Client: The target is an excisionase-family DNA-binding protein from an unclassified Frankia.

Target sequence: MAIPRLADAGPPPVLHSPEGGARQLGISRAQMFKLLATGEVASVKIGRLRRIPHGSLVAYVERLQTEQGAA

Starting nanobody, numbered sequentially: QVQLQESGGGLVQAGGSLRLSCAVSGSKSISIDYGWYRQAPGKQREFVASISSSQKQSYRDSVKGRFTISRDNAKNTVYLQMNSLKPEDTAVYYCNAFDDDDEDDSDDLLYWGQGTQVTVSS

Predicted starting complex, target first:
């Protein structure tokens, strides 16, 4: 699915849905849930809803860059 | 609400085999993925295997060829056949479920069992 660039522009959510977080990383929902299951992407709960702080997505990307860049 | 219960863990000699089972109950969609994860003391939980509602399997590289995940949808049970076990496979094994239903972005879509201990002696 092509997502319109800039047409959805606005401040990033403080908390993302798992689907929204997956879109931010360019991965599938199933891949996102694997990251959540291992704790590689940290999440919080609001009631029954699992939400991903924006910083958790950034931290994950930074860890990947460090791991692959240091190697 | 999905509930998961693992069984089949135990003590086994290196090179041996074990079969883990995960019984699934409660309300769930038909589009549900299952997985096995493991955690040794002092280590981060790691992915072992997963199986999608369409029977697509995925494995951690270190277990490929030794472990096989399968599911019996009629019995709502997931299995992990573990062959050629090594001491480094020693861990608590957790079954999980990911309910791939787009109905809501609910974190209730990610469910865990209580775990079953697998100990592989050399």
């Amino acid at each position: 699915m092509a997502i319109p660039r800039l047409a959805d522009a606005g401040p990033p959510p403080v908390l993302h849905s798992p689907e929204g977080g997956a879109r931010q990383l360019g991965i599938s929902r199933a891949q996102m849930f694997k990251l959540l299951a291992t704790g590689e992407v940290a999440s919080v709960k609001i009631g029954r809803l699992r939400r991903i702080p924006h910083g958790s997505l950034v931290a994950y990307v930074e860890r990947l860059q460090t791991e692959q860049g240091a190697a | 609400q999905v509930q998961l219960q693992e069984s089949g863990g135990g003590l086994v000699q290196a090179g041996g085999s074990l079969r883990l089972s995960c019984a699934v109950s409660g309300s769930k969609s038909i589009s549900i993925d299952y997985g096995w994860y493991r955690q040794a003391p002092g280590k981060q939980r790691e992915f072992v295997a997963s199986i999608s509602s369409s029977q697509k399997q995925s494995y951690r590289d270190s277990v490929k060829g030794r472990f096989t995940i399968s599911r019996d949808n009629a019995k709502n049970t997931v299995y992990l056949q573990m062959n050629s076990l090594k001491p480094e496979d020693t861990a608590v094994y957790y079954c999980n479920a990911f309910d791939d239903d787009d109905e809501d972005d609910s974190d209730d879509l990610l469910y865990w069992g209580q775990g079953t201990q697998v100990t592989v002696s050399s």

Consultant: The structures and binding changes here are all computed predictions, not measurements.

Client: What happens with the nanobody mutations Ser50 to His, Asp100 to Ser, Asp108 to Ser and Leu110 to Ser?

Consultant: They are predicted to impair binding, and no reliable pose emerges. Likely costs include Asp100's salt bridge to target Arg29 and Leu110's packing against target Phe33 and Leu36, which small, polar serine is ill suited to replace.

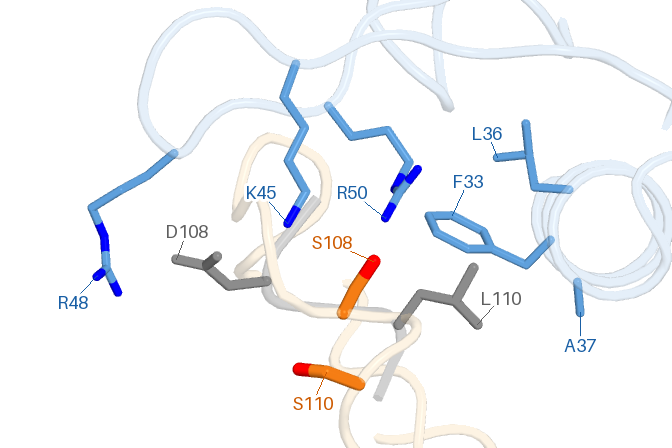
Asp108 to Ser and Leu110 to Ser near target Phe33, Leu36 and Arg48, with old side chains gray, new ones orange and target residues blue. Here and below, any dashes link polar atoms that lie close in one sampled model; only those that persist from model to model count as bonds in the text.

Client: And Ser58 to Leu, Asp99 to Tyr, Ser106 to Thr and Asp108 to Thr?

Consultant: This step is also predicted to impair binding. Of the original residues, only Asp108 has a firm contact, a backbone hydrogen bond with target Arg48. The variant's placement is too uncertain to show why it suffers.

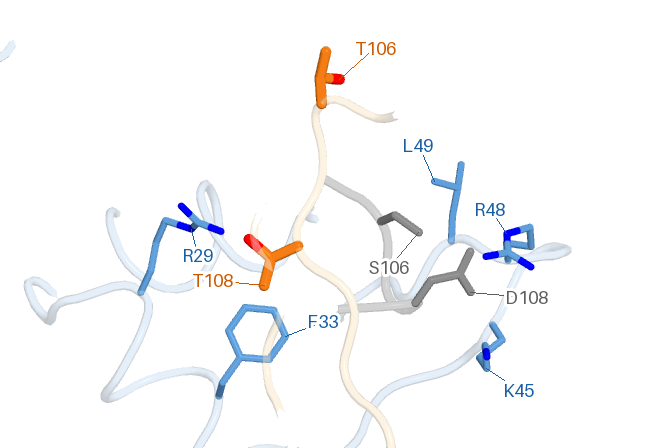
Asp108 to Thr and Ser106 to Thr, overlaid on the earlier pose near target Arg48 and Leu49.

Client: What about Phe98 to Tyr, Ser106 to Asp, Asp107 to Tyr and Leu110 to Met, all in CDR3?

Consultant: Together they are predicted to improve binding, and this becomes the working design. Tyr98's hydroxyl allows a hydrogen bond to target Arg29. Asp106 forms a salt bridge with target Arg51 and a backbone bond with Arg50. Tyr107 rests against target Arg48 and Leu49, while flexible Met110 extends leucine's hydrophobic contacts to target Ala37. Any of these may contribute.

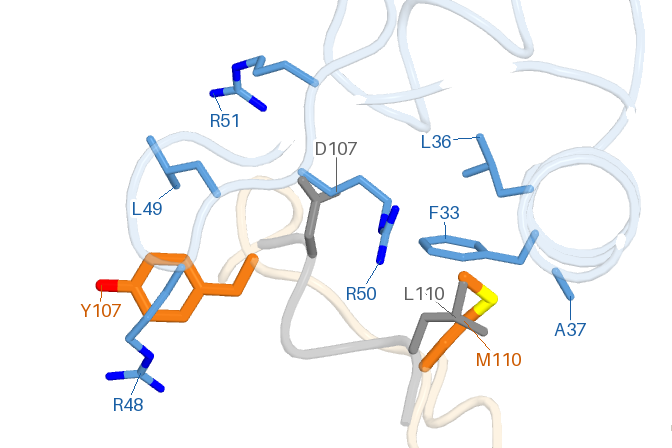
Leu110 to Met and Asp107 to Tyr beside target Phe33, Leu36, Ala37, Arg48 and Leu49.

Client: Ser58 to Asp with Asp102 to Pro?

Consultant: The pair is predicted to improve binding and joins the working design. In CDR2, Ser58 only grazes target Lys34, whereas Asp58 forms a salt bridge with it. That is the likelier cause, though Pro102, without lasting target contact, could stiffen CDR3.

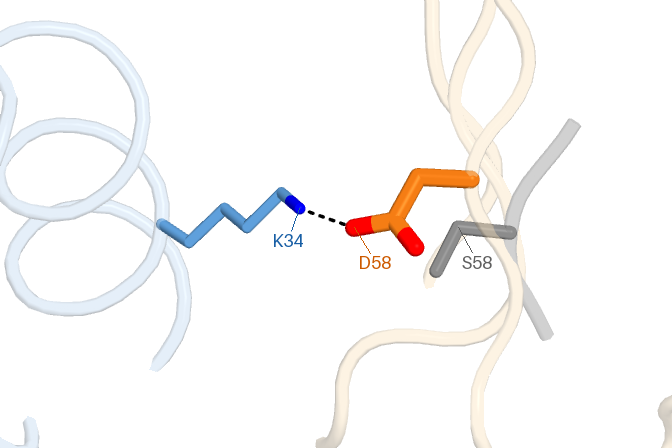
Ser58 to Asp beside target Lys34.

Client: Suppose we take Asp58 to Ser, Asp100 to Tyr, Tyr107 to Trp and Leu109 to Tyr?

Consultant: That is predicted to impair binding. The salt bridge to target Lys34 becomes a hydrogen bond, the one from position 100 to target Arg29 becomes simple packing, and Trp107 misses target Leu49. Lost charge pairing probably matters.

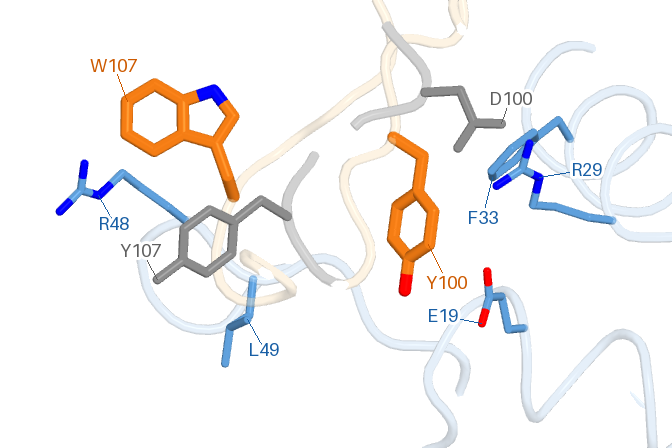
Tyr107 to Trp and Asp100 to Tyr near target Arg29, Arg48 and Leu49.

Client: Asp58 to Gly, Asp106 to Tyr, Asp108 to Asn and Leu109 to Asn?

Consultant: These are predicted to impair binding severely. Removing three carboxylates breaks salt bridges to target Lys34, Arg51, Lys45 and Arg50. Tyr106 and Asn108 still touch the target, but neutral groups apparently compensate poorly on so basic a surface.

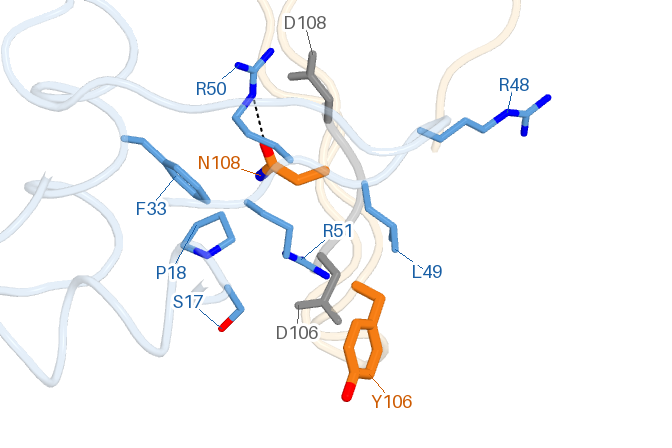
Asp108 to Asn and Asp106 to Tyr near target Pro18, Arg50 and Arg51.

Client: How about just Asp100 to Tyr and Asp106 to Trp?

Consultant: They are predicted to impair binding. The rings lie against target Phe33 and Arg51, respectively, but that seems not to repay the aspartates' salt bridges to target Arg29 and Arg51.

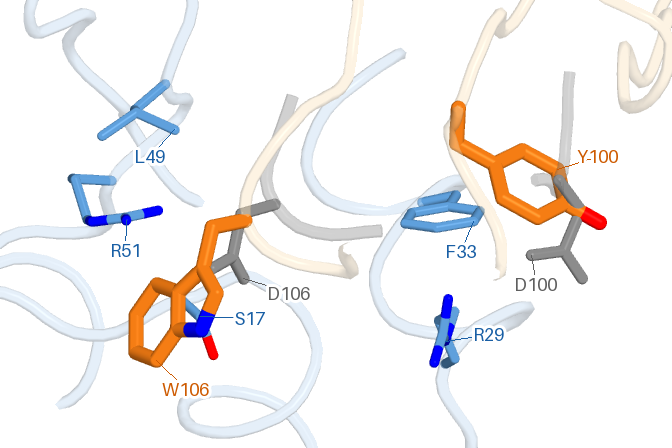
Asp106 to Trp and Asp100 to Tyr near target Arg29, Phe33 and Arg51.

Client: Ser50 to Asp, Asp58 to Thr, Tyr98 to Phe and Asp106 to Glu?

Consultant: This combination is predicted to impair binding. Asp50 takes over the salt bridge to target Lys34, and Glu106 keeps the one to Arg51. However, the longer glutamate loses the backbone bond with target Arg50, and Phe98 the hydrogen bond to Arg29, so preserving charge may not suffice.

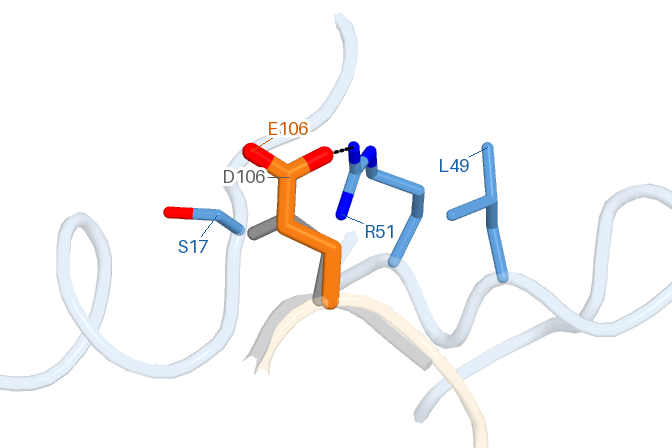
Asp106 to Glu near target Leu49 and Arg51.

Client: Tyr34 to Ile, Asp99 to Tyr, Asp101 to Glu and Leu109 to Gln?

Consultant: They are predicted to improve binding greatly, giving a new working design with a shifted pose. Previously none of these positions contacts the target steadily. Now Tyr99's backbone bonds to target Arg29 and Gln109 leans on target Arg48, while Ile34 and Glu101 make no lasting contact.

Unmutated residues change partners too: Tyr107 engages target Arg29 as Tyr98 and Asp100 release it, Asp106 pairs with target Arg48, and nanobody Asp105 escapes repulsion from target Glu19. The gain may lie in this rearrangement, and no single mutation can be credited.

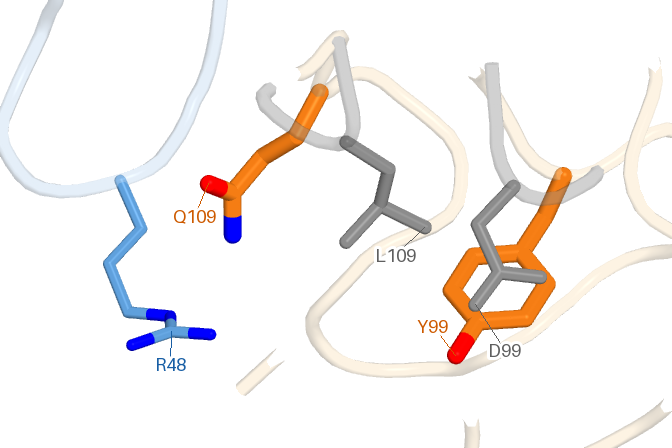
Leu109 to Gln and Asp99 to Tyr, with target Arg48.

Client: Next, Tyr99 to Thr, Asp105 to Tyr, Asp106 to Glu and Tyr107 to Glu?

Consultant: The step is predicted to impair binding. Thr99 keeps the backbone bond, but Glu107 gives up tyrosine's packing and hydrogen bonds with target Arg29, and Glu106 loses the salt bridge to target Arg48. Acid evidently needs the right placement.

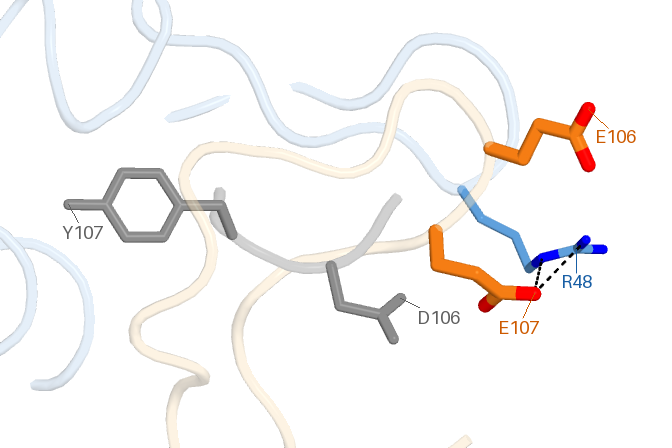
Tyr107 to Glu and Asp106 to Glu near target Arg48, with the old binder overlaid on the new pose.

Client: Ile30 to Arg, Tyr99 to Pro, Asp105 to Glu and Met110 to Trp?

Consultant: Predicted binding is essentially unchanged, so the working design stays. Trp110 covers the same target residues as methionine: Phe33, Leu36, Ala37 and Arg50. Pro99 retains the backbone bond to target Arg29, suggesting its side chain matters little. Arg30 and Glu105 have no steady partner.

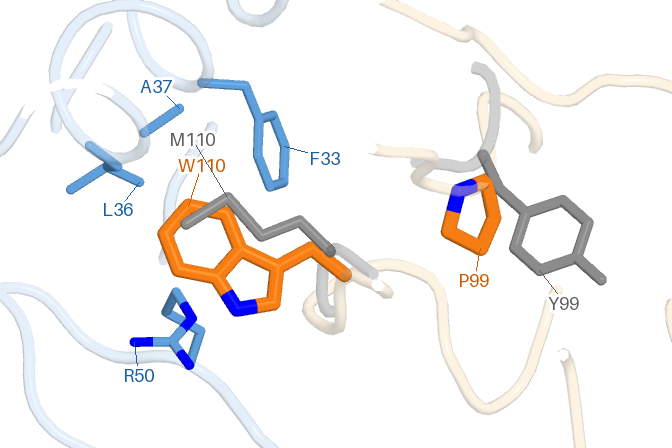
Met110 to Trp and Tyr99 to Pro, with target Phe33, Leu36, Ala37 and Arg50.

Client: Tyr98 to Gln, Tyr107 to Glu, Asp108 to Ile and Met110 to Trp?

Consultant: These are predicted to impair binding sharply, and the pose moves. Glu107 leaves target Arg29 for Arg51, whose salt bridge with Asp108 is gone. Gln98 and Trp110 keep their predecessors' contacts, so suspicion falls mainly on positions 107 and 108.

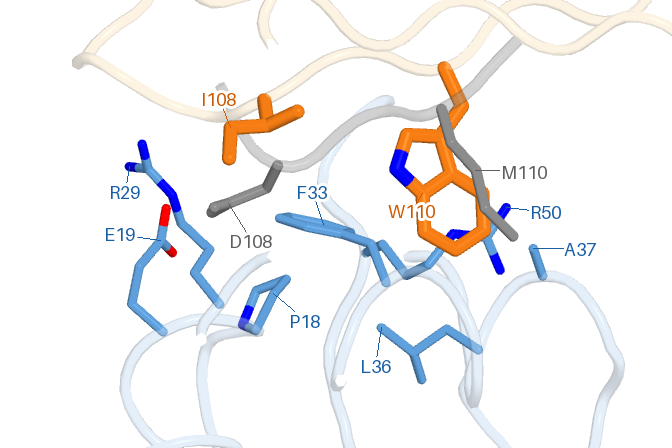
Met110 to Trp and Asp108 to Ile near target Pro18, Arg29 and Phe33.

Client: Tyr98 to Met with Met110 to Glu?

Consultant: The pair is predicted to impair binding heavily. Met98 still touches target Phe33. Glu110 gains a salt bridge to target Arg50 but abandons Phe33, Leu36 and Ala37, probably a poor trade for that hydrophobic patch.

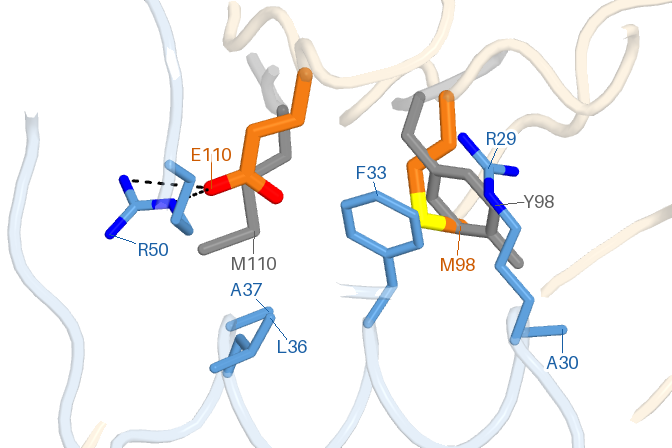
Met110 to Glu and Tyr98 to Met near target Phe33, Leu36, Ala37 and Arg50.

Client: Tyr98 to Met, Asp105 to Trp, Asp106 to Tyr and Asp108 to Phe?

Consultant: They are predicted to impair binding substantially. In an altered pose, Phe108 packs widely, including against target Pro18, Phe33 and Ile52. Yet the salt bridges to target Arg48 and Arg51 vanish, as do the backbone bonds to Arg29. Extra packing seems unable to replace them.

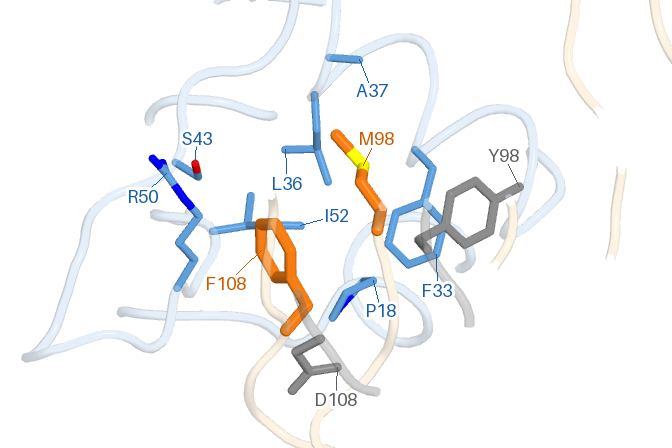
Asp108 to Phe and Tyr98 to Met among target Pro18, Phe33, Leu36 and Ile52.

Client: Ile32 to Leu, Ile34 to Val, Ser54 to Asn and Asp105 to Glu?

Consultant: They leave predicted binding about level and are not kept. These conservative mutations sit away from the target, except at 105, which merely brushes target Leu49 instead of Arg48.

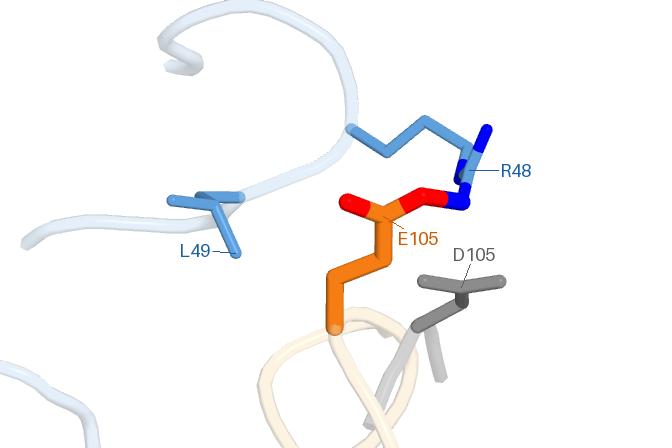
Asp105 to Glu near target Arg48 and Leu49.

Client: Tyr98 to Phe and Asp106 to Asn?

Consultant: Again, little change in binding is predicted, and the working design stands. Phe98 keeps the ring against target Phe33 and adds Ala30, while Asn106 loses the salt bridge to target Arg48. Either that bridge is dispensable here or the effects cancel.

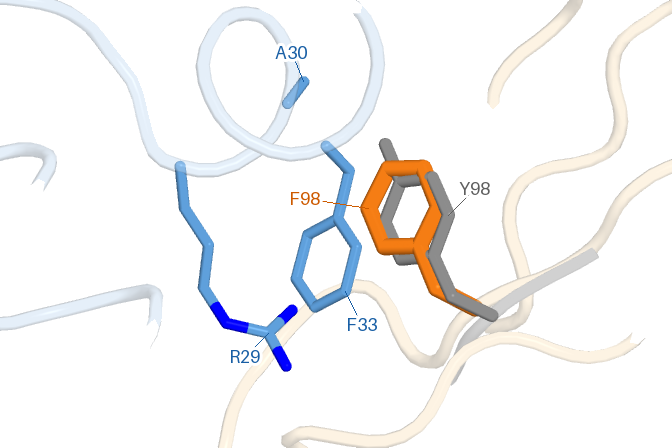
Tyr98 to Phe beside target Ala30 and Phe33.

Client: Asn96 to Lys, Asp105 to Glu, Asp106 to Leu and Tyr107 to Asn?

Consultant: This is predicted to impair binding markedly, with no dependable pose. Losing Tyr107's hold on target Arg29 could contribute, as could putting lysine close to nonpolar target Ala37.

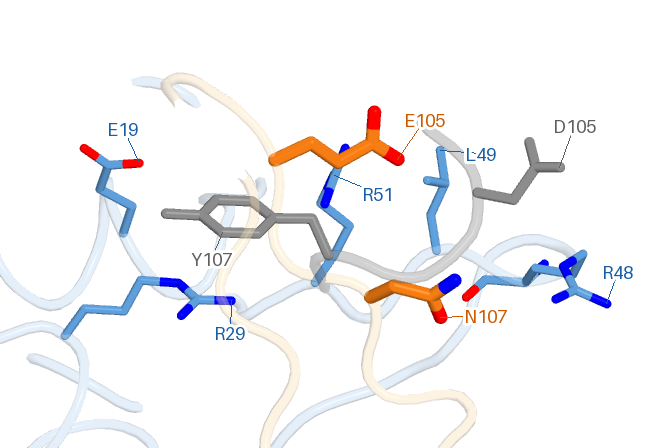
Asp105 to Glu and Tyr107 to Asn, overlaid on the earlier pose near target Arg29 and Arg48.

Client: Tyr98 to Gln, Tyr107 to Thr, Asp108 to Ser and Met110 to Trp?

Consultant: These are predicted to impair binding considerably. Thr107 touches target Arg48 instead of Arg29, and Ser108 cannot keep the salt bridge to target Arg51. Trp110's packing survives, again pointing toward 107 and 108.

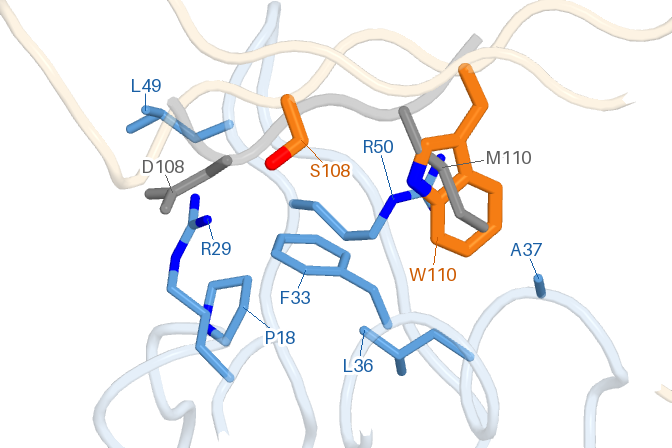
Met110 to Trp and Asp108 to Ser near target Pro18, Phe33 and Leu36.

Client: Tyr98 to Ile, Tyr107 to Trp, Asp108 to Gln and Met110 to Ile?

Consultant: They are predicted to impair binding strongly. The replaced residues hold target Phe33, Arg29 and Arg51, but with no trustworthy pose the damage cannot be apportioned.

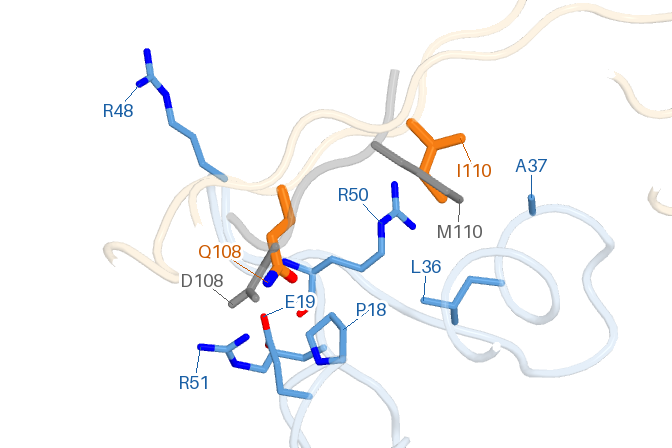
Asp108 to Gln and Met110 to Ile near target Pro18, Leu36 and Arg51.

Client: Which design is best overall, and what does this target want?

Consultant: The working design from the ninth step, predicted to bind far better than the start: QVQLQESGGGLVQAGGSLRLSCAVSGSKSISIDIGWYRQAPGKQREFVASISSSQKQDYRDSVKGRFTISRDNAKNTVYLQMNSLKPEDTAVYYCNAYYDEPEDDDYDQMYWGQGTQVTVSS

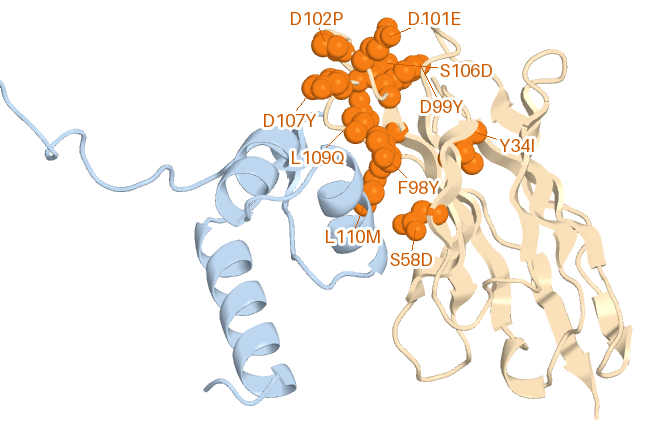
The final complex, target pale blue and nanobody pale orange, with side chains differing from the start as orange spheres.

Consultant: The predictions favor hydrophobic cover for the target's Phe33, Leu36 and Ala37 helix: Tyr or Phe at nanobody position 98, and Met or Trp at 110. Framework Tyr37, Gln44, Phe47 and Trp112, never mutated, also contact this helix.

Around it, they favor well-placed polar partners for the target's basic residues: Asp58 for Lys34, Asp108 for Arg51, and Tyr107 plus the backbone at 99 for Arg29. Asp106 and Gln109 meet target Arg48, though Asn106 appears tolerable.

They disfavor charged or small polar residues at 110, replacing Tyr107 or Asp108, and trading salt bridges for aromatic bulk. Since every step combines mutations, these preferences remain inferences.